A glutamate on a helical face of the target, a DUF5655 domain-containing protein from Nitrososphaerota, was the most distinctive residue of this site: both CDR1 and CDR2 of the starting nanobody gathered around it. All structures and binding effects here were computed rather than measured, and they may be mistaken.

Target sequence: MNKFGFLTDKANISFESHLVNLGKDIEILLVNLREFVLSLGDNVIEEVRPHRIVYAKSLTFRYFLDIYPKNNDLIIGIRKNRKDPTKEYVVSNTQEIQSIEPEIKEAYESI

Starting nanobody, numbered sequentially rather than by an antibody scheme: DVQLVESGGGLVQPGGSLRLSCAASESISGWRLIAWYRQGPGEQRELVAVITRSGYTIYADSVKGRFTISRDNAKNMVYLLMSNLRPEDTAVYYCNRLNSGPWGQGTQVTVSS

Co-folded model of the target and the binder:
Amino acid sequence: MNKFGFLTDKANISFESHLVNLGKDIEILLVNLREFVLSLGDNVIEEVRPHRIVYAKSLTFRYFLDIYPKNNDLIIGIRKNRKDPTKEYVVSNTQEIQSIEPEIKEAYESI
Amino acid sequence: DVQLVESGGGLVQPGGSLRLSCAASESISGWRLIAWYRQGPGEQRELVAVITRSGYTIYADSVKGRFTISRDNAKNMVYLLMSNLRPEDTAVYYCNRLNSGPWGQGTQVTVSS
Repeated sequence: MNKFGFLTDKANISFESHLVNLGKDIEILLVNLREFVLSLGDNVIEEVRPHRIVYAKSLTFRYFLDIYPKNNDLIIGIRKNRKDPTKEYVVSNTQEIQSIEPEIKEAYESI
Repeated sequence: DVQLVESGGGLVQPGGSLRLSCAASESISGWRLIAWYRQGPGEQRELVAVITRSGYTIYADSVKGRFTISRDNAKNMVYLLMSNLRPEDTAVYYCNRLNSGPWGQGTQVTVSS
């Protein structure tokens, strides 16, 4: 039996918990990016963790995106496949989010 | 480009209320972020409130608890309900998609005794 899944009270951490102490600019960036990622498809799974938000496809449980909210920016990790290293971006404004959206979409499609 | 037409502004006493409306030229149901901005005399345009497609809202600290943004996708309308208005809220108010142009003419709100 896997004790991790059954013996720990791993609470469902709300997405909103990552918004509590963010500056308004970063809060807007995070919710804007979230809306984009969730729009990629009905099979997107959002998994909220204490320090990051992770996105996967349902059925395969393959992770293609990590978001680490920080005080002045977001750190975004993109995975196109399991063999390549995660590519990281640091973004602090809407234009930078827009510039990486095609790469996020590619990762979603290829993972 | 999308056309957004603001209305509902006017002269109001401190403590009063107004509801601003924003009519869109196309369906807003797919828009990720819609915002109200304002520009006071001699000031830069500033963000007032944001609403997401899923209904999450963000407010500038200066208006939090007094203003309410909402959207009606069926009517292609975005609203800003302003209550407990203060002279500092005097501005031209604009709606737009976040970080999008062009801007409409806006609607003037003047809070004065």

That glutamate was E35. Beside it the target presented a hydrophobic patch around I28 and V31, with K24 and E27 farther along the helix and T94 and E101 coming from another part of the chain. Each mutant was made from, and compared with, the best design at that point, the parent sequence.

## R32Y

Binder R32, in CDR1, lay against target E35 and F36 and formed a salt bridge with E101. In terms of predicted binding, R32Y was a large step backward from the parent sequence and was dropped. No reliable pose emerged. Tyrosine has no positive charge to offer E101, which may explain the loss.

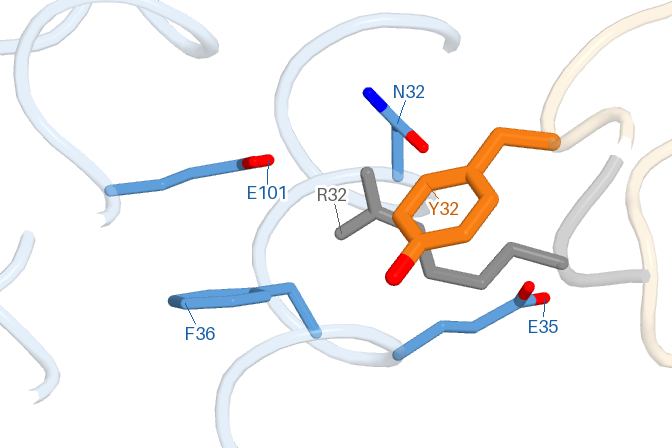
R32Y, with the old side chain in gray, the new one in orange, and target N32, E35, F36 and E101 in blue. Here and below, any dashes link polar atoms that lie close in one sampled model; some don't hold up in repeat predictions, and the text doesn't count them.

## I58Y

Binder I58, in CDR2, rested on target E27 and I28. I58Y was expected to lower affinity and was not kept. The tyrosine still touched both and reached target K24, but despite some gains elsewhere, binder D61 lost its salt bridge to K24, and binder R53 and N99 lost hydrogen bonds. The larger ring probably nudged the interface out of register.

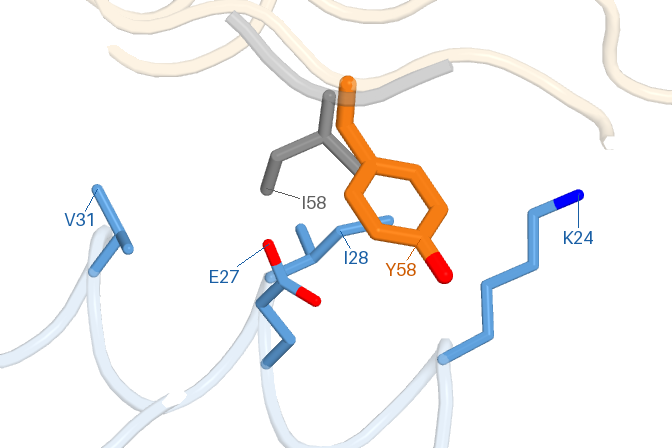
I58Y beside target K24, E27, I28 and V31.

## I58T

The same isoleucine, over target E27 and I28, became a threonine. For this binder, I58T was predicted to hinder binding severely, so I58 stayed. The mutant could not be placed with confidence. Threonine keeps the branching but is shorter and polar, and presumably covered target I28 poorly.

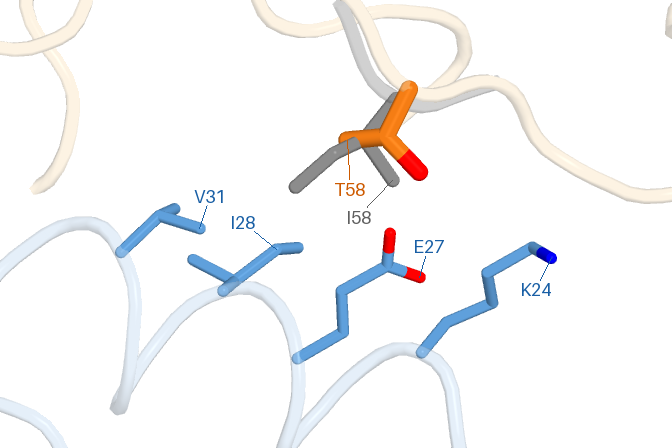
I58T laid onto the parent pose, near target K24, E27, I28 and V31.

## T52Y

Binder T52, in CDR2, touched target V31 and E35 and hydrogen-bonded to the glutamate. With T52Y, computed affinity fell far below that of the parent sequence, which stood. No convincing complex was found. A tyrosine was probably too large to sit so close to the helix, with its hydroxyl too far out to replace the threonine's.

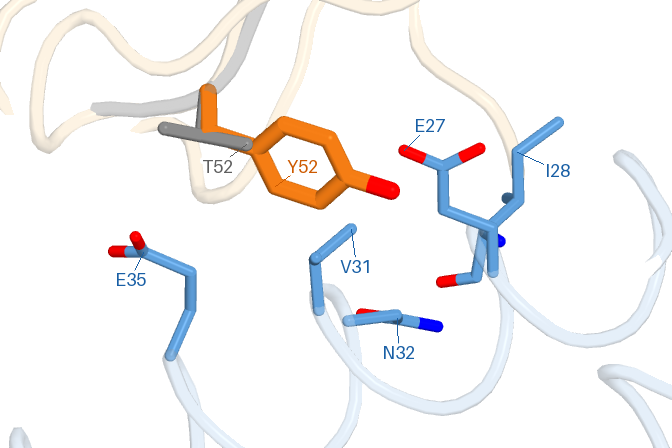
T52Y superimposed on the parent pose, with target I28, V31, N32 and E35.

## R32Y/N99Q

This mutant replaced both binder R32, the partner of target E35, F36 and E101, and binder N99 in CDR3, which hydrogen-bonded to target T94. The modelled effect on binding, judged against the parent sequence, was a large reduction, and neither mutation was kept. The pose was uncertain. R32Y alone had done similar damage, so little could be learned about N99Q.

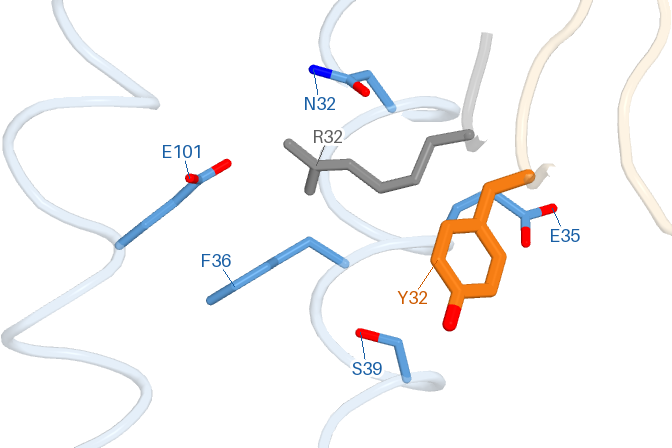
R32Y in the double mutant, with target N32, E35, F36, S39 and E101.

## R32M

Methionine next replaced binder R32, which stretched across target E35 and F36 to E101. Taken on its own, R32M appeared strongly to disfavor binding in the prediction and was discarded. It gave no dependable pose. Since neither an aromatic ring nor a flexible neutral chain could stand in, the arginine's charge was likely important.

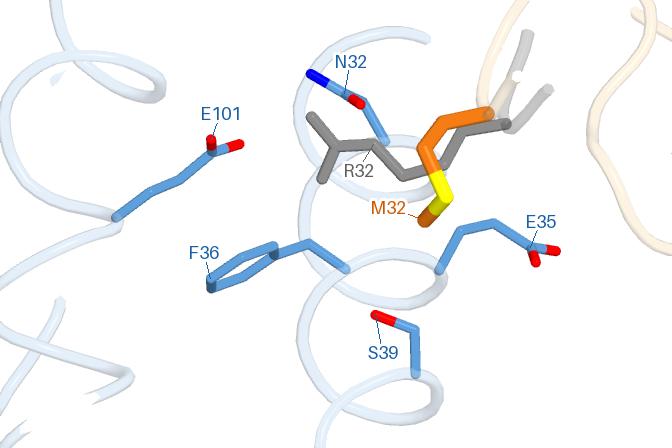
R32M among target N32, E35, F36, S39 and E101.

## T52S

This mutation removed a methyl group from binder T52, next to target V31 and E35. For predicted binding, T52S was an improvement, and it entered the parent sequence. Serine gave up the V31 contact but kept the hydrogen bond to E35. New hydrogen bonds joined binder R32 to target N32, and the backbone of binder S54 to E35. The smaller side chain may have let the loop settle more closely.

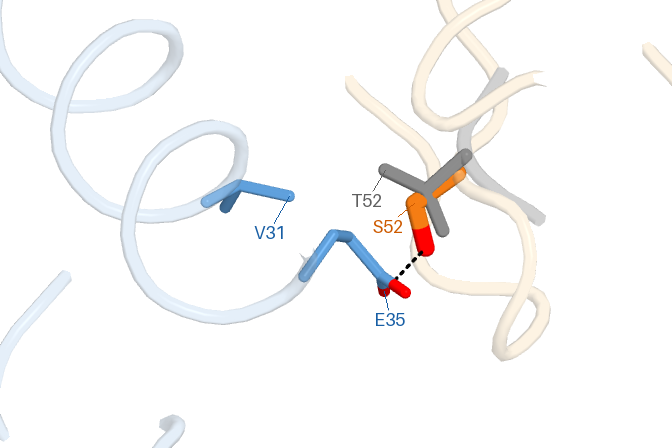
T52S next to target V31 and E35.

## S54I

Binder S54, in CDR2, now hydrogen-bonded to target E35 through both side chain and backbone. S54I was expected to weaken affinity and was set aside. Isoleucine merely leaned on E35, those bonds were gone, and binder R53, Y56 and I58 also lost contacts. A nonpolar group probably left the carboxylate short of partners.

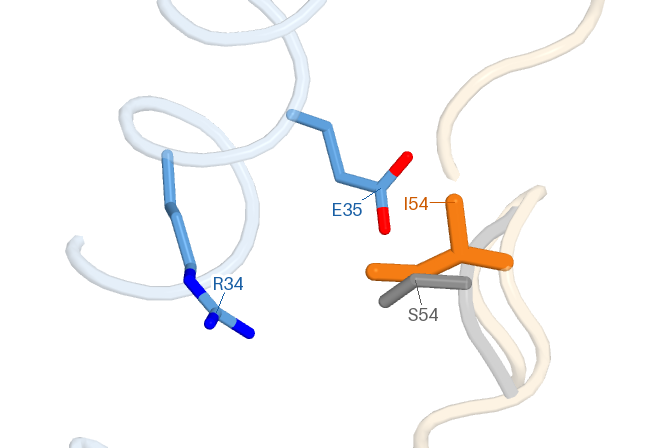
S54I beside target R34 and E35.

## R53A

Binder R53, in CDR2, formed a salt bridge with target E35 and a hydrogen bond to its backbone. For this binder, R53A was computed to be about binding-neutral, and the parent sequence kept its arginine. Alanine only grazed E35. The arginine's contacts apparently added little net benefit, perhaps because they scarcely repaid the cost of desolvating and ordering a long side chain.

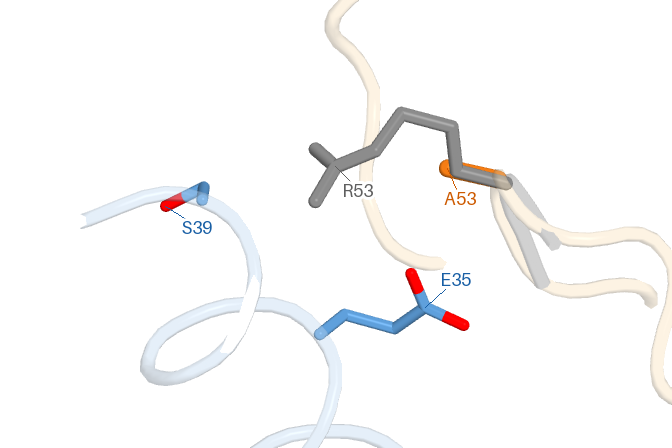
R53A with target E35 and S39.

## G101K

Binder G101, in CDR3, had no persistent contact with the target. With G101K, predicted affinity remained about that of the parent sequence, and the mutation was not adopted. Lysine found no lasting partner either, suggesting that this position lay outside the interface.

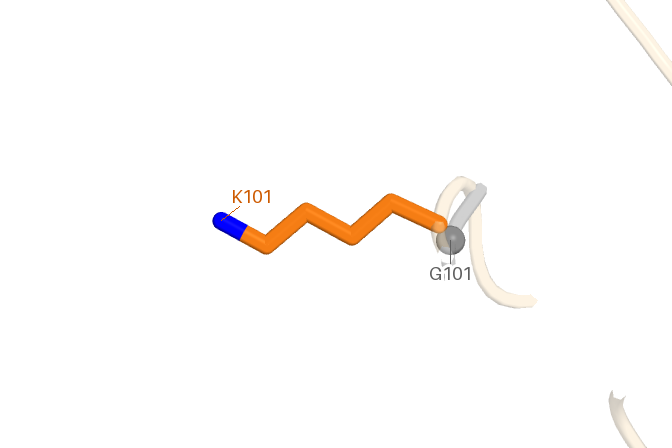
G101K, with no target residue near enough to draw.

## Y56N/L98I

Binder Y56, in CDR2, lay against target E16, L19 and V31 and hydrogen-bonded to E27, while binder L98, in CDR3, touched target I28. The predicted effect of Y56N/L98I was a sharp reduction in binding, leaving the parent sequence unchanged. No trustworthy pose resulted. Asparagine may have covered too little hydrophobic surface, or isoleucine may have fitted poorly; the pair could not distinguish these possibilities.

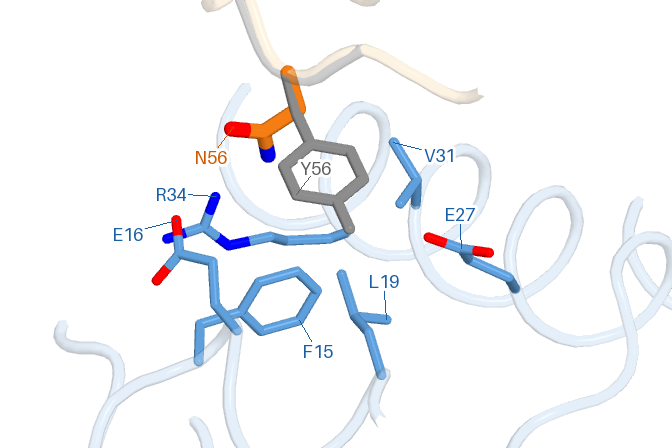
Y56N laid onto the parent pose, with target F15, E16, L19, E27 and V31.

## S54R

Arginine replaced binder S54, whose hydroxyl and backbone both engaged target E35. On its own, S54R appeared to favor binding in the model and was carried forward. It retained the backbone hydrogen bond, formed a salt bridge with E35 and reached target L38. Binder I58 gained contact with target V31, although binder R53 and N99 lost hydrogen bonds. Unlike isoleucine, arginine offered packing together with a partner for the carboxylate, the likely source of its advantage.

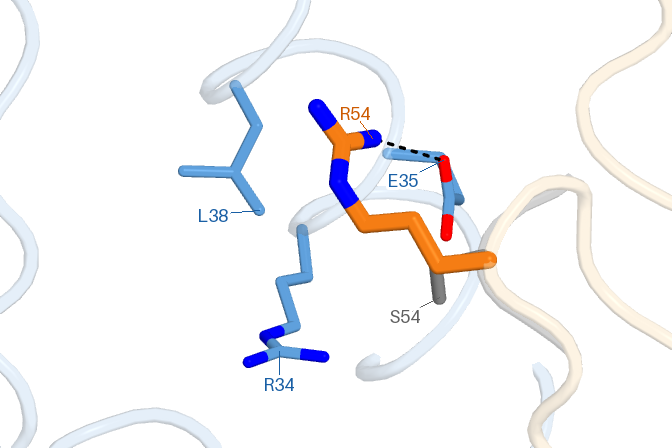
S54R alongside target R34, E35 and L38.

## N99S

By now binder N99 only brushed target T94. In terms of computed binding, N99S was neither a clear gain nor a loss, and N99 remained. Serine made no stable contact, and binder I58 slipped off target V31. Neither contact seemed to contribute much.

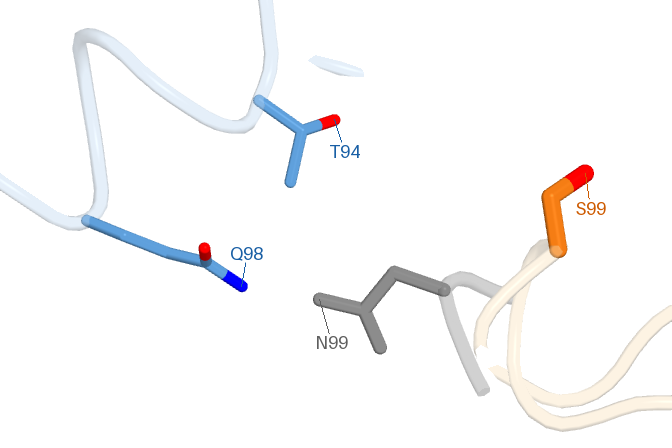
N99S near target T94 and Q98.

## G101K with R54 present

Binder G101, still without a regular target partner, again became lysine. The mutation was expected to leave affinity essentially intact and was not taken up. The lysine stayed unengaged, and binder I58 lost its touch on target V31 at no evident cost. Positive charge without a partner seemed to buy nothing.

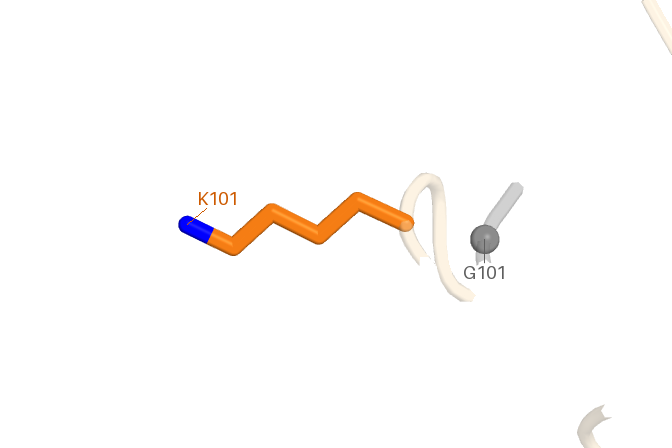
G101K, with no target residue within drawing distance.

## R32I/I58P

Binder R32 contacted target N32, E35, F36 and E101, while binder I58 lay across target K24, E27, I28 and V31. R32I/I58P was predicted to hinder binding greatly and was rejected. The complex had no well-defined pose. Isoleucine removed the charge and proline could have distorted the backbone, but their shares could not be separated.

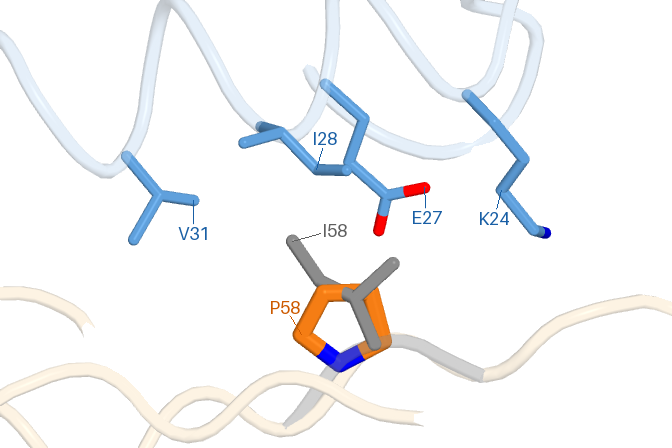
I58P placed on the parent pose, with target K24, E27, I28 and V31.

## Y56I/L98Y

This pair changed binder Y56, which touched target E16, L19, E27 and V31, and binder L98, on target I28. Modelled affinity improved over the parent sequence, and both mutations were kept. I56 gave up the E27 hydrogen bond and sat against target F15 and V31, while Y98 stayed on I28. A better hydrophobic fit at 56, a broader surface at 98, or both could have been responsible; neither mutation was tested alone.

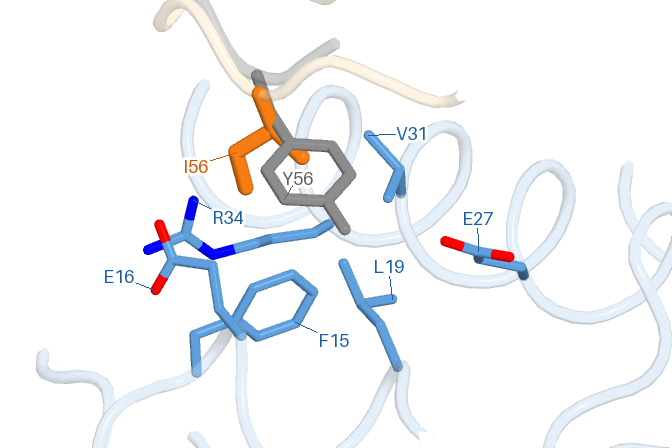
Y56I among target F15, E16, L19, E27 and V31.

## R54N/I56Y

Binder R54 paired with target E35 and touched L38, and binder I56 contacted target F15 and V31. Against the parent sequence, the predicted effect of R54N/I56Y was a large reduction in binding, and the pair was dropped. Asparagine hydrogen-bonded to E35 but lacked the salt bridge and the L38 contact. Tyrosine returned to target L19, V31 and E27, leaving F15, and binder I58 lost V31. Losses at both mutated positions may have contributed.

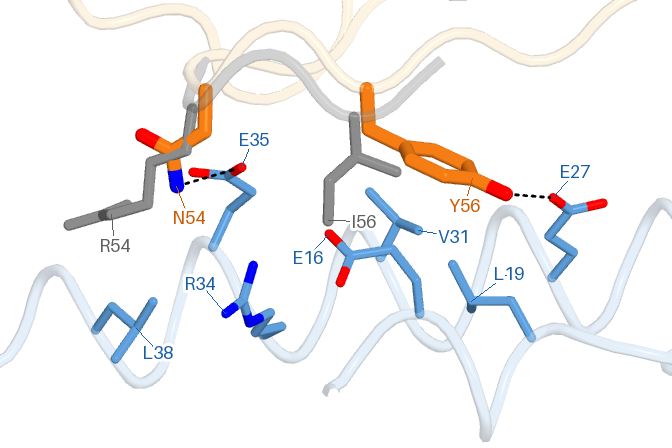
R54N/I56Y with target L19, E27, V31, E35 and L38.

## What the predictions favored

The best design carried T52S/S54R/Y56I/L98Y. It had a confidently modelled interface and was predicted to bind far better than the starting nanobody.

Final sequence: DVQLVESGGGLVQPGGSLRLSCAASESISGWRLIAWYRQGPGEQRELVAVISRRGITIYADSVKGRFTISRDNAKNMVYLLMSNLRPEDTAVYYCNRYNSGPWGQGTQVTVSS

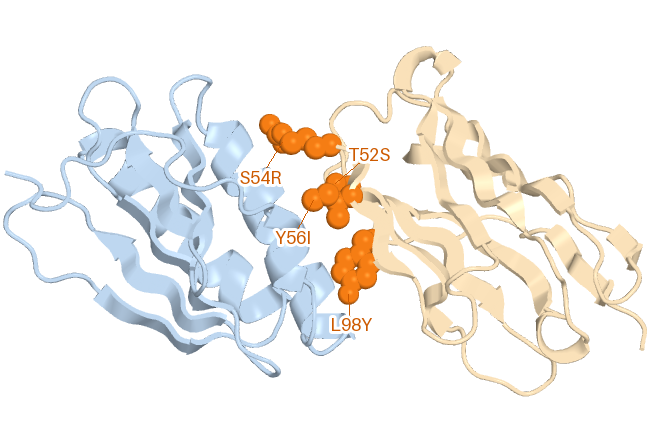
The final complex, with the target in pale blue, the binder in pale orange and the side chains that differ from the start as orange spheres.

The predictions favored a binder that surrounded target E35 with polar partners: a small hydroxyl side chain at binder position 52, and an arginine at 54 that also reached target L38. They favored arginine at binder position 32 as well, lying over target F36 and paired with E101.

On the target's hydrophobic patch, the preferred arrangement put binder I58 over I28 and V31, with binder I56 and Y98, supported only as a pair, covering F15, V31 and I28. Binder L33, V50, Y59 and D61 also made contacts but were never varied, while binder positions 53, 99 and 101 tolerated the substitutions tried.

The changes to avoid, by these predictions, were a neutral residue at binder position 32, a bulky ring at 52, a purely hydrophobic side chain at 54, and either a large aromatic or a small polar residue at 58.